Student: How can an antibody grip a surface where aromatic and aliphatic side chains lie among charged and polar ones, burying the oily parts without stranding a charge? That is the problem posed by this target, an antitoxin.

Target sequence: MNADDRIVIDAKILTGKPVIRGTRLAVEFVLDLLAQGWSEQQILEQYPGLTHEDILACLRYAAELLKSERVYPVGV

Starting antibody Fv: VH: QVQLQESGAGLVKPSETLSLTCGVAGGSISGYRWSWIRQPPGKGLEWIGEILNSRTTNYNPSLKSRVTISVDTSKSQFSLKLSSVTAADTAVYYCARSGSDDVAERELAYWGQGTLVTVSS VL: DIQMTQSPSILSASVGDRVTITCRASQSVYSFLAWYQQKPGKAPTLVIYDATNLQSGVPSRFSGTESGTEFTLTISSLQPDDFATYYCQQNMPPTSTFGQGTKLEIK

Structure prediction before any mutation:
Amino acid sequence: MNADDRIVIDAKILTGKPVIRGTRLAVEFVLDLLAQGWSEQQILEQYPGLTHEDILACLRYAAELLKSERVYPVGV
Amino acid sequence: QVQLQESGAGLVKPSETLSLTCGVAGGSISGYRWSWIRQPPGKGLEWIGEILNSRTTNYNPSLKSRVTISVDTSKSQFSLKLSSVTAADTAVYYCARSGSDDVAERELAYWGQGTLVTVSS
Amino acid sequence: DIQMTQSPSILSASVGDRVTITCRASQSVYSFLAWYQQKPGKAPTLVIYDATNLQSGVPSRFSGTESGTEFTLTISSLQPDDFATYYCQQNMPPTSTFGQGTKLEIK
């Protein structure tokens, strides 16, 4: 279980992709909607039962992954 | 377990409003996505729209100006109104429900048996 | 609008054949893709959800794949009960679109 209990990884759900607890809604999909310019309000209208905190949890999950990742500059 | 049954007039005159009701038995009406789908005789399925437990509606863009979907929780029913019908609206109309109350689920696990509505003068 | 192009429109096959039906989305629909089976005079029944997941009660000879915007339904060894019309459906909110259908008929 990750440090944010709103995000769950279960092998039985979407082949183990991170999802919002209690749903089959993948973190990566929520992030992609935001990247396409969807507002939080638009997401919450389409997925009643989600909360502001769930969307923030998706963002924190991605931020934590980026913090743990090592990146080397090209050409060095 | 959950059972869906379409009802309404099987014959509608051109330019009038097609009106159907889907009765829901053996389960709660709240917490799911409720959909209408139609199929002209001998042709494919066409998604009409859905209503969510928040009462947000999503409609097929090609039909949006003529479609209203609503829910009556006290009667365990949801309904379809399609205005200004023509012969092209002749079809079997199905009501359907998502498989669970998971907010991500839009696939249609439960269907009514369908009802033919003919638009004819 | 997201269009779903389904092919072939008609597929003739024999019992025991391996058959594949393809559905292509006009843009990404992620894994929001379902497959339905419909027999004449009956409502459709759900076969596959989330592009690859078998609905409860569906025989294991049915499988689904996803690659980019291309989705397939495969029946590994066709049985007499499998002759029907098959539809894909994209479910990326706020809309939903069915493919035009594939009639699978006996050769």

Tutor: Every structure and outcome here is computed, and none is measured. Binder residues carry H: or L: for the heavy or light chain, target residues have no prefix, and numbering runs sequentially along each chain. Each round is compared with the best design so far, the reference.

Student: Do H:D102T and L:Y30V together favour binding or disfavour it?

Tutor: They are predicted to disfavour it. In the reference, H:Asp102 hydrogen-bonds to the Arg24 backbone, while L:Tyr30 lies against Phe29 and Asp32 and hydrogen-bonds to Gln36. Short, branched replacements may lack the reach, but the variant cannot be placed reliably, and neither substitution can be blamed alone.

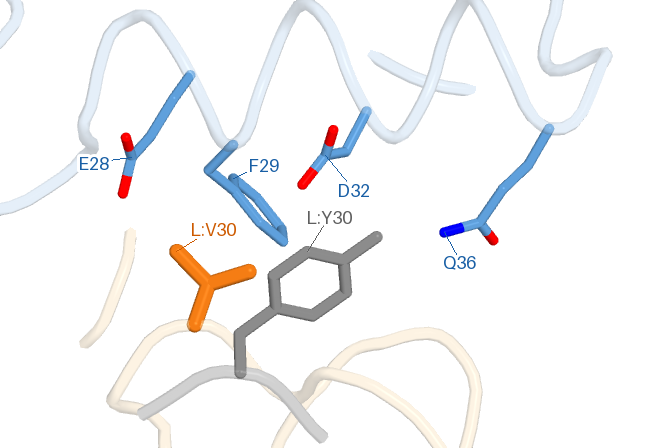
L:Y30V near Glu28, Phe29, Asp32 and Gln36, with the old side chain gray, the new one orange and target residues blue. The close-ups each come from a single predicted structure, whose polar contacts are dashed; the description keeps to bonds found in a majority of the models.

Student: Does L:D50Q make a better or a worse binder?

Tutor: Neither; predicted binding stays comparable, so the reference stands. In CDR-L2, glutamine trades the aspartate's salt bridge with Arg24 for hydrogen bonds to that residue's side chain and backbone. These may offset the lost charge pairing, which includes the bridges from H:Glu105 and H:Glu107.

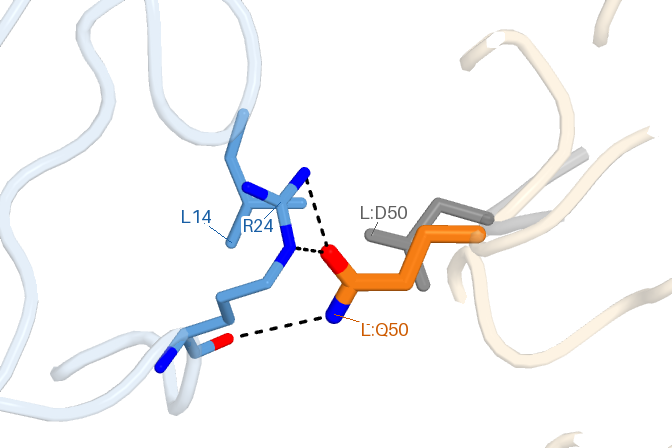
L:D50Q beside Leu14 and Arg24.

Student: Would L:M92Q hurt how the binder sticks?

Tutor: No, the prediction shows little effect, and it is not kept. Glutamine rests against Phe29 as methionine does, suggesting that this CDR-L3 position tolerates a polar side chain of similar length.

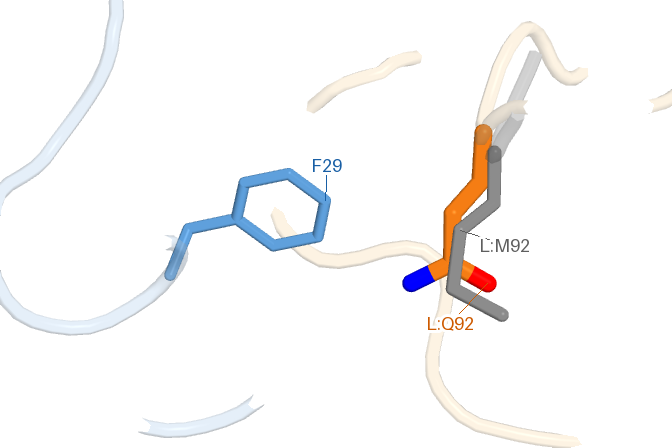
L:M92Q beside Phe29.

Student: Do H:T56R, H:D102N and L:D50M leave affinity intact?

Tutor: No, predicted affinity drops. H:Arg56 gains a salt bridge with Glu45, but H:Asn102 lets go of Thr23 and Arg24, and L:Met50 touches Arg24 without pairing with its charge. The losses around Arg24 plausibly outweigh the gain.

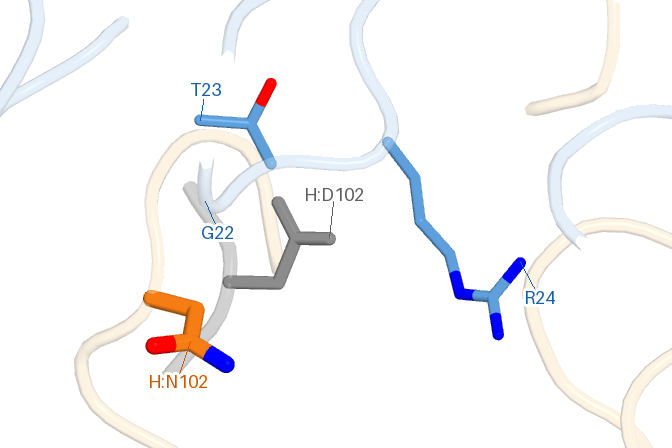
H:D102N near Gly22, Thr23 and Arg24.

Student: Should I worry that H:G99N might wreck binding?

Tutor: No, it is predicted to enhance binding, and it joins the reference. Neither residue at this CDR-H3 position keeps hold of the target. Elsewhere, H:Val103 now meets Pro48 and L:Pro93 meets Phe29, while H:Glu107 loses its bridge to Arg24. Replacing flexible glycine may settle the loop, though direct contacts do not explain the gain.

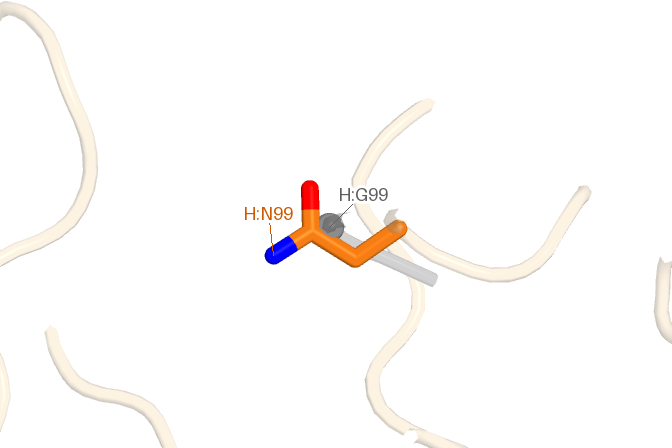
H:G99N, with no target residue near enough to draw.

Student: Explain whether H:L52S, H:N53M and L:D50W together gain or lose affinity.

Tutor: They lose predicted affinity. In CDR-H2, methionine comes closer to Pro48, but serine gives up most of leucine's contact with Gln46 and Pro48. L:Trp50 lies against Leu14 and Arg24 but cannot form the aspartate's salt bridge. Either loss could matter.

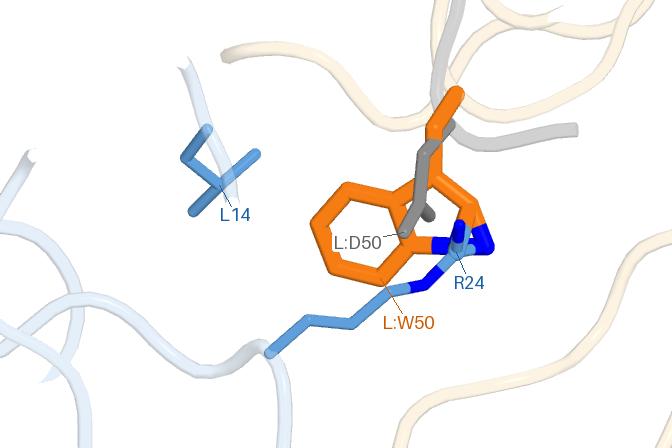
L:D50W beside Leu14 and Arg24.

Student: Is binding favoured or disfavoured by L:P93F with L:P94T?

Tutor: Disfavoured, in the prediction. L:Pro93 nestles among Phe29, Trp38, Gln46 and Tyr47; phenylalanine reaches Leu33 but loses Gln46 and Tyr47. Next door, threonine exchanges Trp38 for Gln46. Removing both prolines may also loosen CDR-L3.

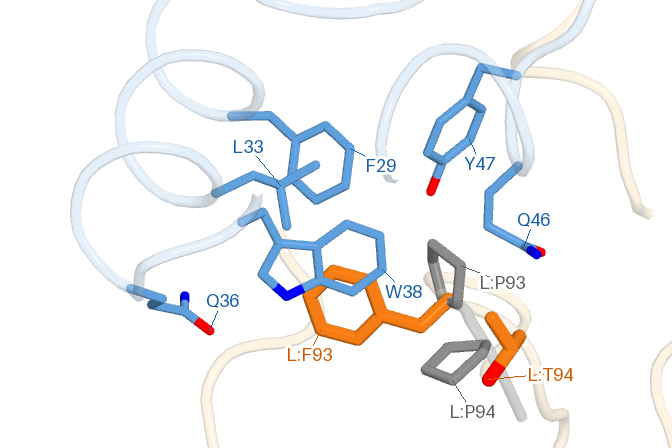
L:P93F and L:P94T among Phe29, Leu33, Trp38, Gln46 and Tyr47.

Student: Is the binder better or worse with L:F32L and L:N53P?

Tutor: It is predicted to be better, and both carry forward. Leucine keeps the contact that phenylalanine makes with Phe29, proline drops asparagine's faint touch on Arg24, and L:Tyr30 regains its hydrogen bond to Gln36. A subtler loop fit may be responsible, but the credit cannot be divided.

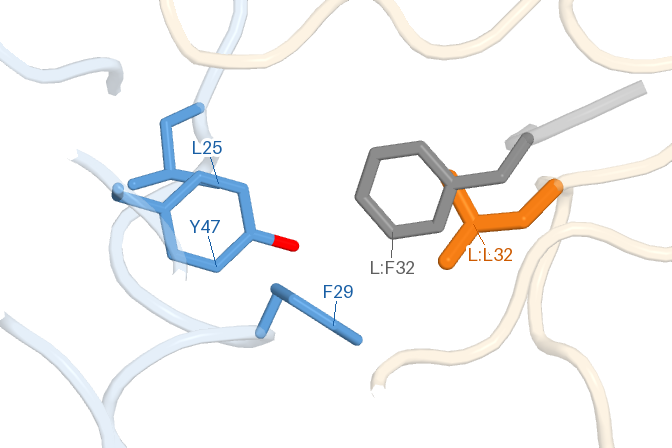
L:F32L near Leu25, Phe29 and Tyr47.

Student: Would L:N91I weaken the hold on the target?

Tutor: No real effect is predicted, and the reference stays. Neither side chain engages the target steadily. L:Tyr30 picks up Glu28 while CDR-H3 loses contacts with Thr23 and Arg24, perhaps an even trade.

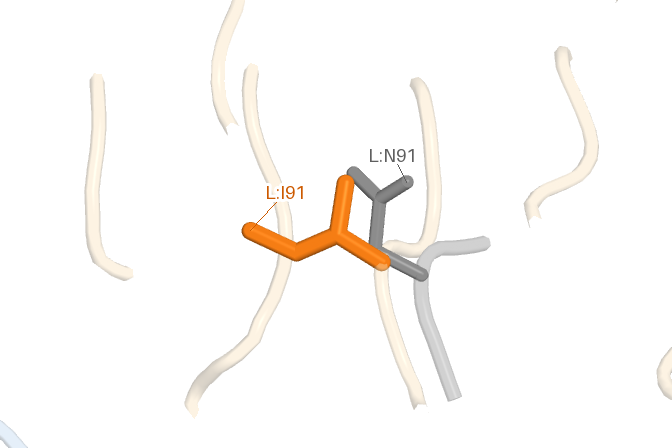
L:N91I, with no target residue within drawing range.

Student: Does affinity survive H:R106P intact?

Tutor: No, it is expected to drop. Neither residue has a lasting target contact, so the cause is probably indirect. Proline restricts the backbone and may distort CDR-H3, where H:Asp102 loses Thr23 and its hydrogen bond to the Arg24 backbone.

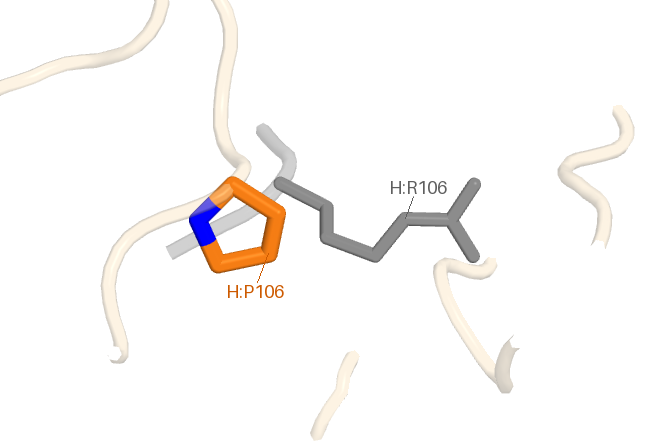
H:R106P, with no target residue close enough to show.

Student: I worry that H:S54H, H:A104E and L:P94T might spoil binding. Should I?

Tutor: No, they seem to leave predicted binding alone, and none is kept. H:His54 loses Pro48. H:Glu104 gives up alanine's contact with Arg24 but hydrogen-bonds to the backbone of Gly49 and Leu50, and L:Thr94 adds Gln46 to Trp38. Hydrogen bonds lost from H:Asp102 and L:Tyr30 may cancel those gains.

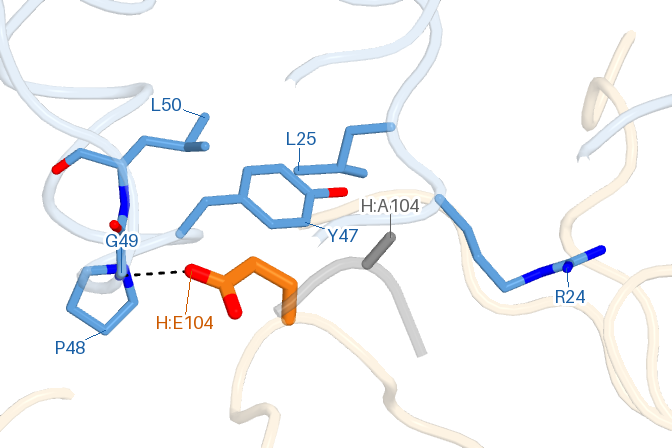
H:A104E among Arg24, Leu25, Tyr47, Gly49 and Leu50.

Student: Explain whether L:D50Q gains or loses affinity against the present reference.

Tutor: This time it loses predicted affinity. Glutamine again replaces the salt bridge with a hydrogen bond to the Arg24 side chain, but the backbone bond from its earlier round is absent. That may be why the same substitution fares differently here.

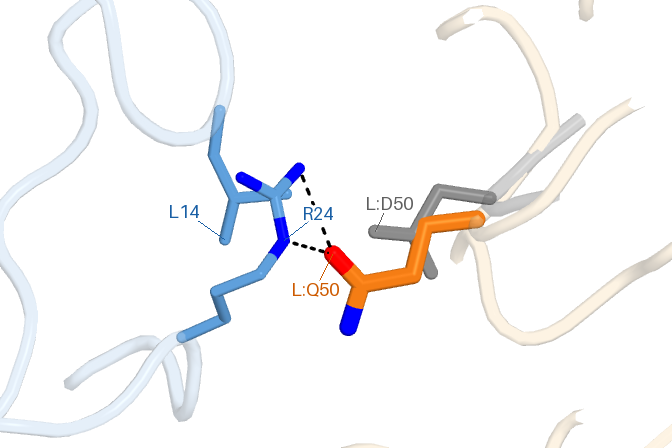
L:D50Q with Leu14 and Arg24.

Student: Do L:S31G, L:D50Q and L:P94K together favour or disfavour binding?

Tutor: They favour it in the prediction, and all three enter the reference. Glycine grazes Leu14, where serine has no stable contact. L:Gln50 now hydrogen-bonds to Arg24 through its own backbone, and lysine keeps Trp38 while reaching Gln46. H:Thr56 also gains a hydrogen bond to Glu45. Since L:D50Q alone does worse, one or both companions probably make the difference.

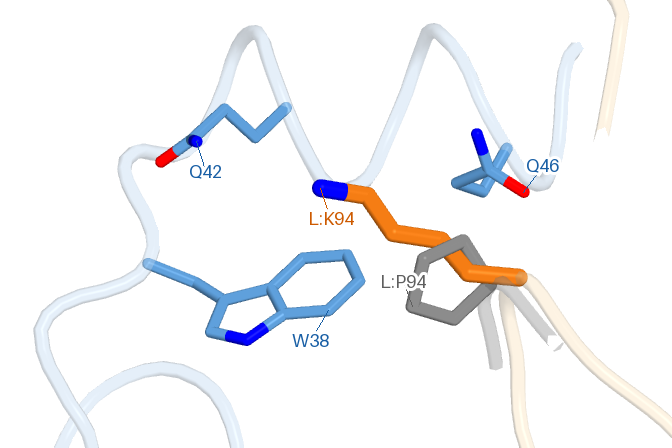
L:P94K near Trp38, Gln42 and Gln46.

Student: Do L:P53D, L:M92I and L:P93Q give a better or a worse binder?

Tutor: A far worse one, as modelled. L:Pro93 by now contacts Phe29, Leu33, Trp38, Gln46 and Tyr47, whereas polar glutamine only skims this largely oily patch. L:Asp53 loses the Arg24 contact that proline has acquired. L:Ile92 keeps Phe29 and adds a backbone hydrogen bond to Tyr47, apparently too little to compensate.

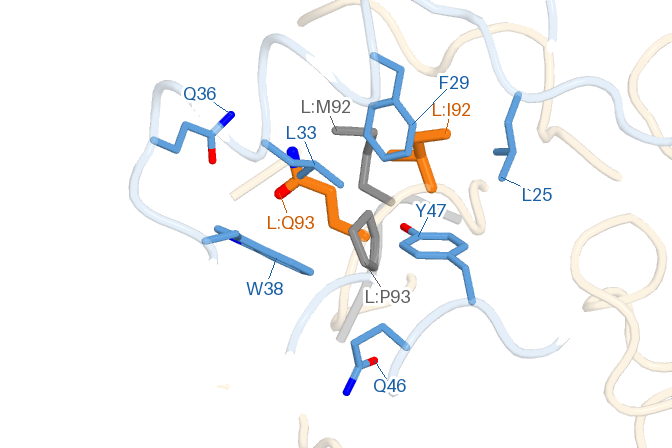
L:P93Q and L:M92I among Phe29, Leu33, Gln36, Trp38, Gln46 and Tyr47.

Student: Would L:P93L alone hurt binding?

Tutor: Yes, it is predicted to hurt. Leucine merely brushes Leu33, Gln36 and Trp38, leaving Phe29, Gln46 and Tyr47, and L:Lys94 slips off Gln46 too. Hydrophobicity seems insufficient; proline's compact ring and constrained backbone probably provide the fit.

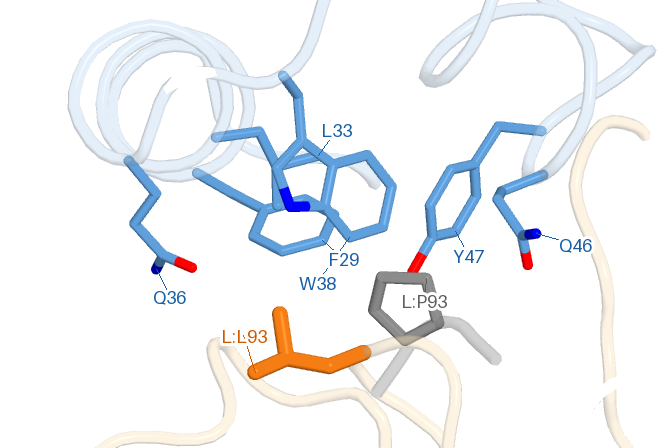
L:P93L among Phe29, Leu33, Gln36, Trp38, Gln46 and Tyr47.

Student: Is affinity intact after L:Y30F, L:L32I and L:K94E?

Tutor: No, computed affinity falls. Each keeps its neighbours, but L:Phe30 lacks the hydroxyl that now hydrogen-bonds to Asp32. L:Ile32 still meets Phe29, and L:Glu94 reverses a charge while adding a backbone bond to Gln46. H:Thr56 and L:Gln50 also lose hydrogen bonds, so no single cause stands out.

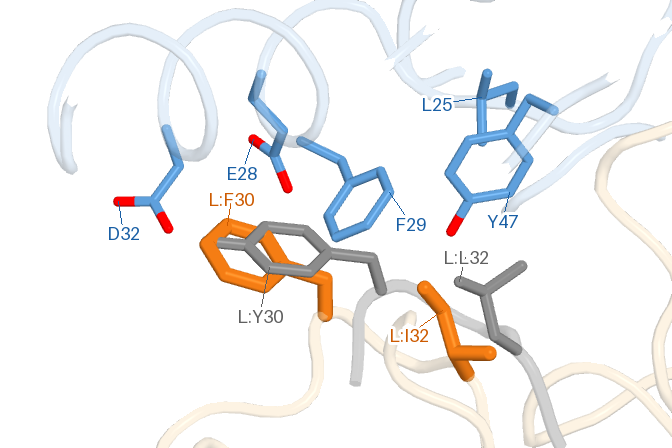
L:Y30F and L:L32I near Leu25, Glu28, Phe29, Asp32 and Tyr47.

Student: Should I be worried about binding with H:A104F, L:Y30W and L:P53Y?

Tutor: Yes, it is predicted to worsen greatly. H:Phe104 leaves Leu25 and spreads over Thr23 and Tyr47 through Leu50. L:Trp30 preserves tyrosine's contacts, and L:Tyr53 adds hydrogen bonds to Arg24 and the Leu14 backbone. These contacts hardly explain the drop. The added bulk may shift the binder, since H:Thr56 loses Glu45 and L:Gln50 loses its backbone bond to Arg24.

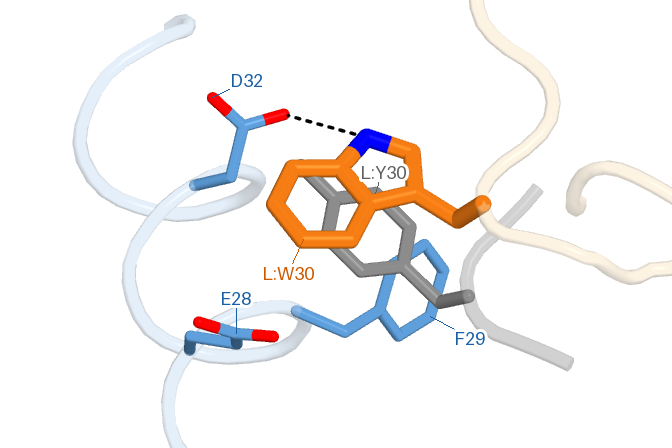
L:Y30W beside Glu28, Phe29 and Asp32.

Student: Which design comes out best overall?

Tutor: The one carrying H:G99N, L:S31G, L:F32L, L:D50Q, L:N53P and L:P94K. It is predicted to bind far better than the start, with a confidently modelled interface.

Final design: VH: QVQLQESGAGLVKPSETLSLTCGVAGGSISGYRWSWIRQPPGKGLEWIGEILNSRTTNYNPSLKSRVTISVDTSKSQFSLKLSSVTAADTAVYYCARSNSDDVAERELAYWGQGTLVTVSS VL: DIQMTQSPSILSASVGDRVTITCRASQSVYGLLAWYQQKPGKAPTLVIYQATPLQSGVPSRFSGTESGTEFTLTISSLQPDDFATYYCQQNMPKTSTFGQGTKLEIK

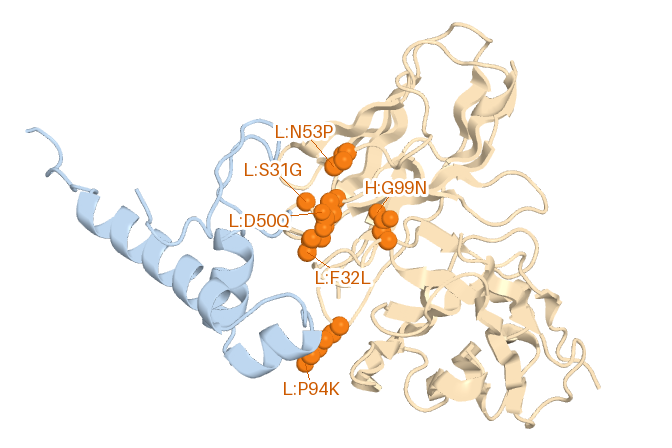
The final complex, with the target pale blue, the binder pale orange and side chains that differ from the start as orange spheres.

Student: What does this target want from a binder?

Tutor: The predictions favour compact nonpolar contact with the patch formed by Phe29, Leu33, Trp38 and Tyr47. L:Pro93 sits at its centre, with L:Leu32 and L:Met92 against Phe29, the long L:Lys94 along Trp38 and Gln46, and H:Ala104 against Leu25 and Tyr47.

Around that patch they favour hydrogen-bonding partners: L:Tyr30 for Asp32, H:Thr56 for Glu45, and H:Arg33 and H:Asn58 for Gln46. Arg24 seems to need either a salt bridge or a suitably placed set of hydrogen bonds, here from L:Thr52 and the L:Gln50 backbone. Asparagine at H:99 helps without a steady contact of its own.

They disfavour replacing L:Pro93, putting proline at H:106 and adding several bulky aromatics at once. Nonpolar residues at L:50 and loss of the hydrogen-bond donor at L:30 also look unfavourable, although those appear only alongside other substitutions.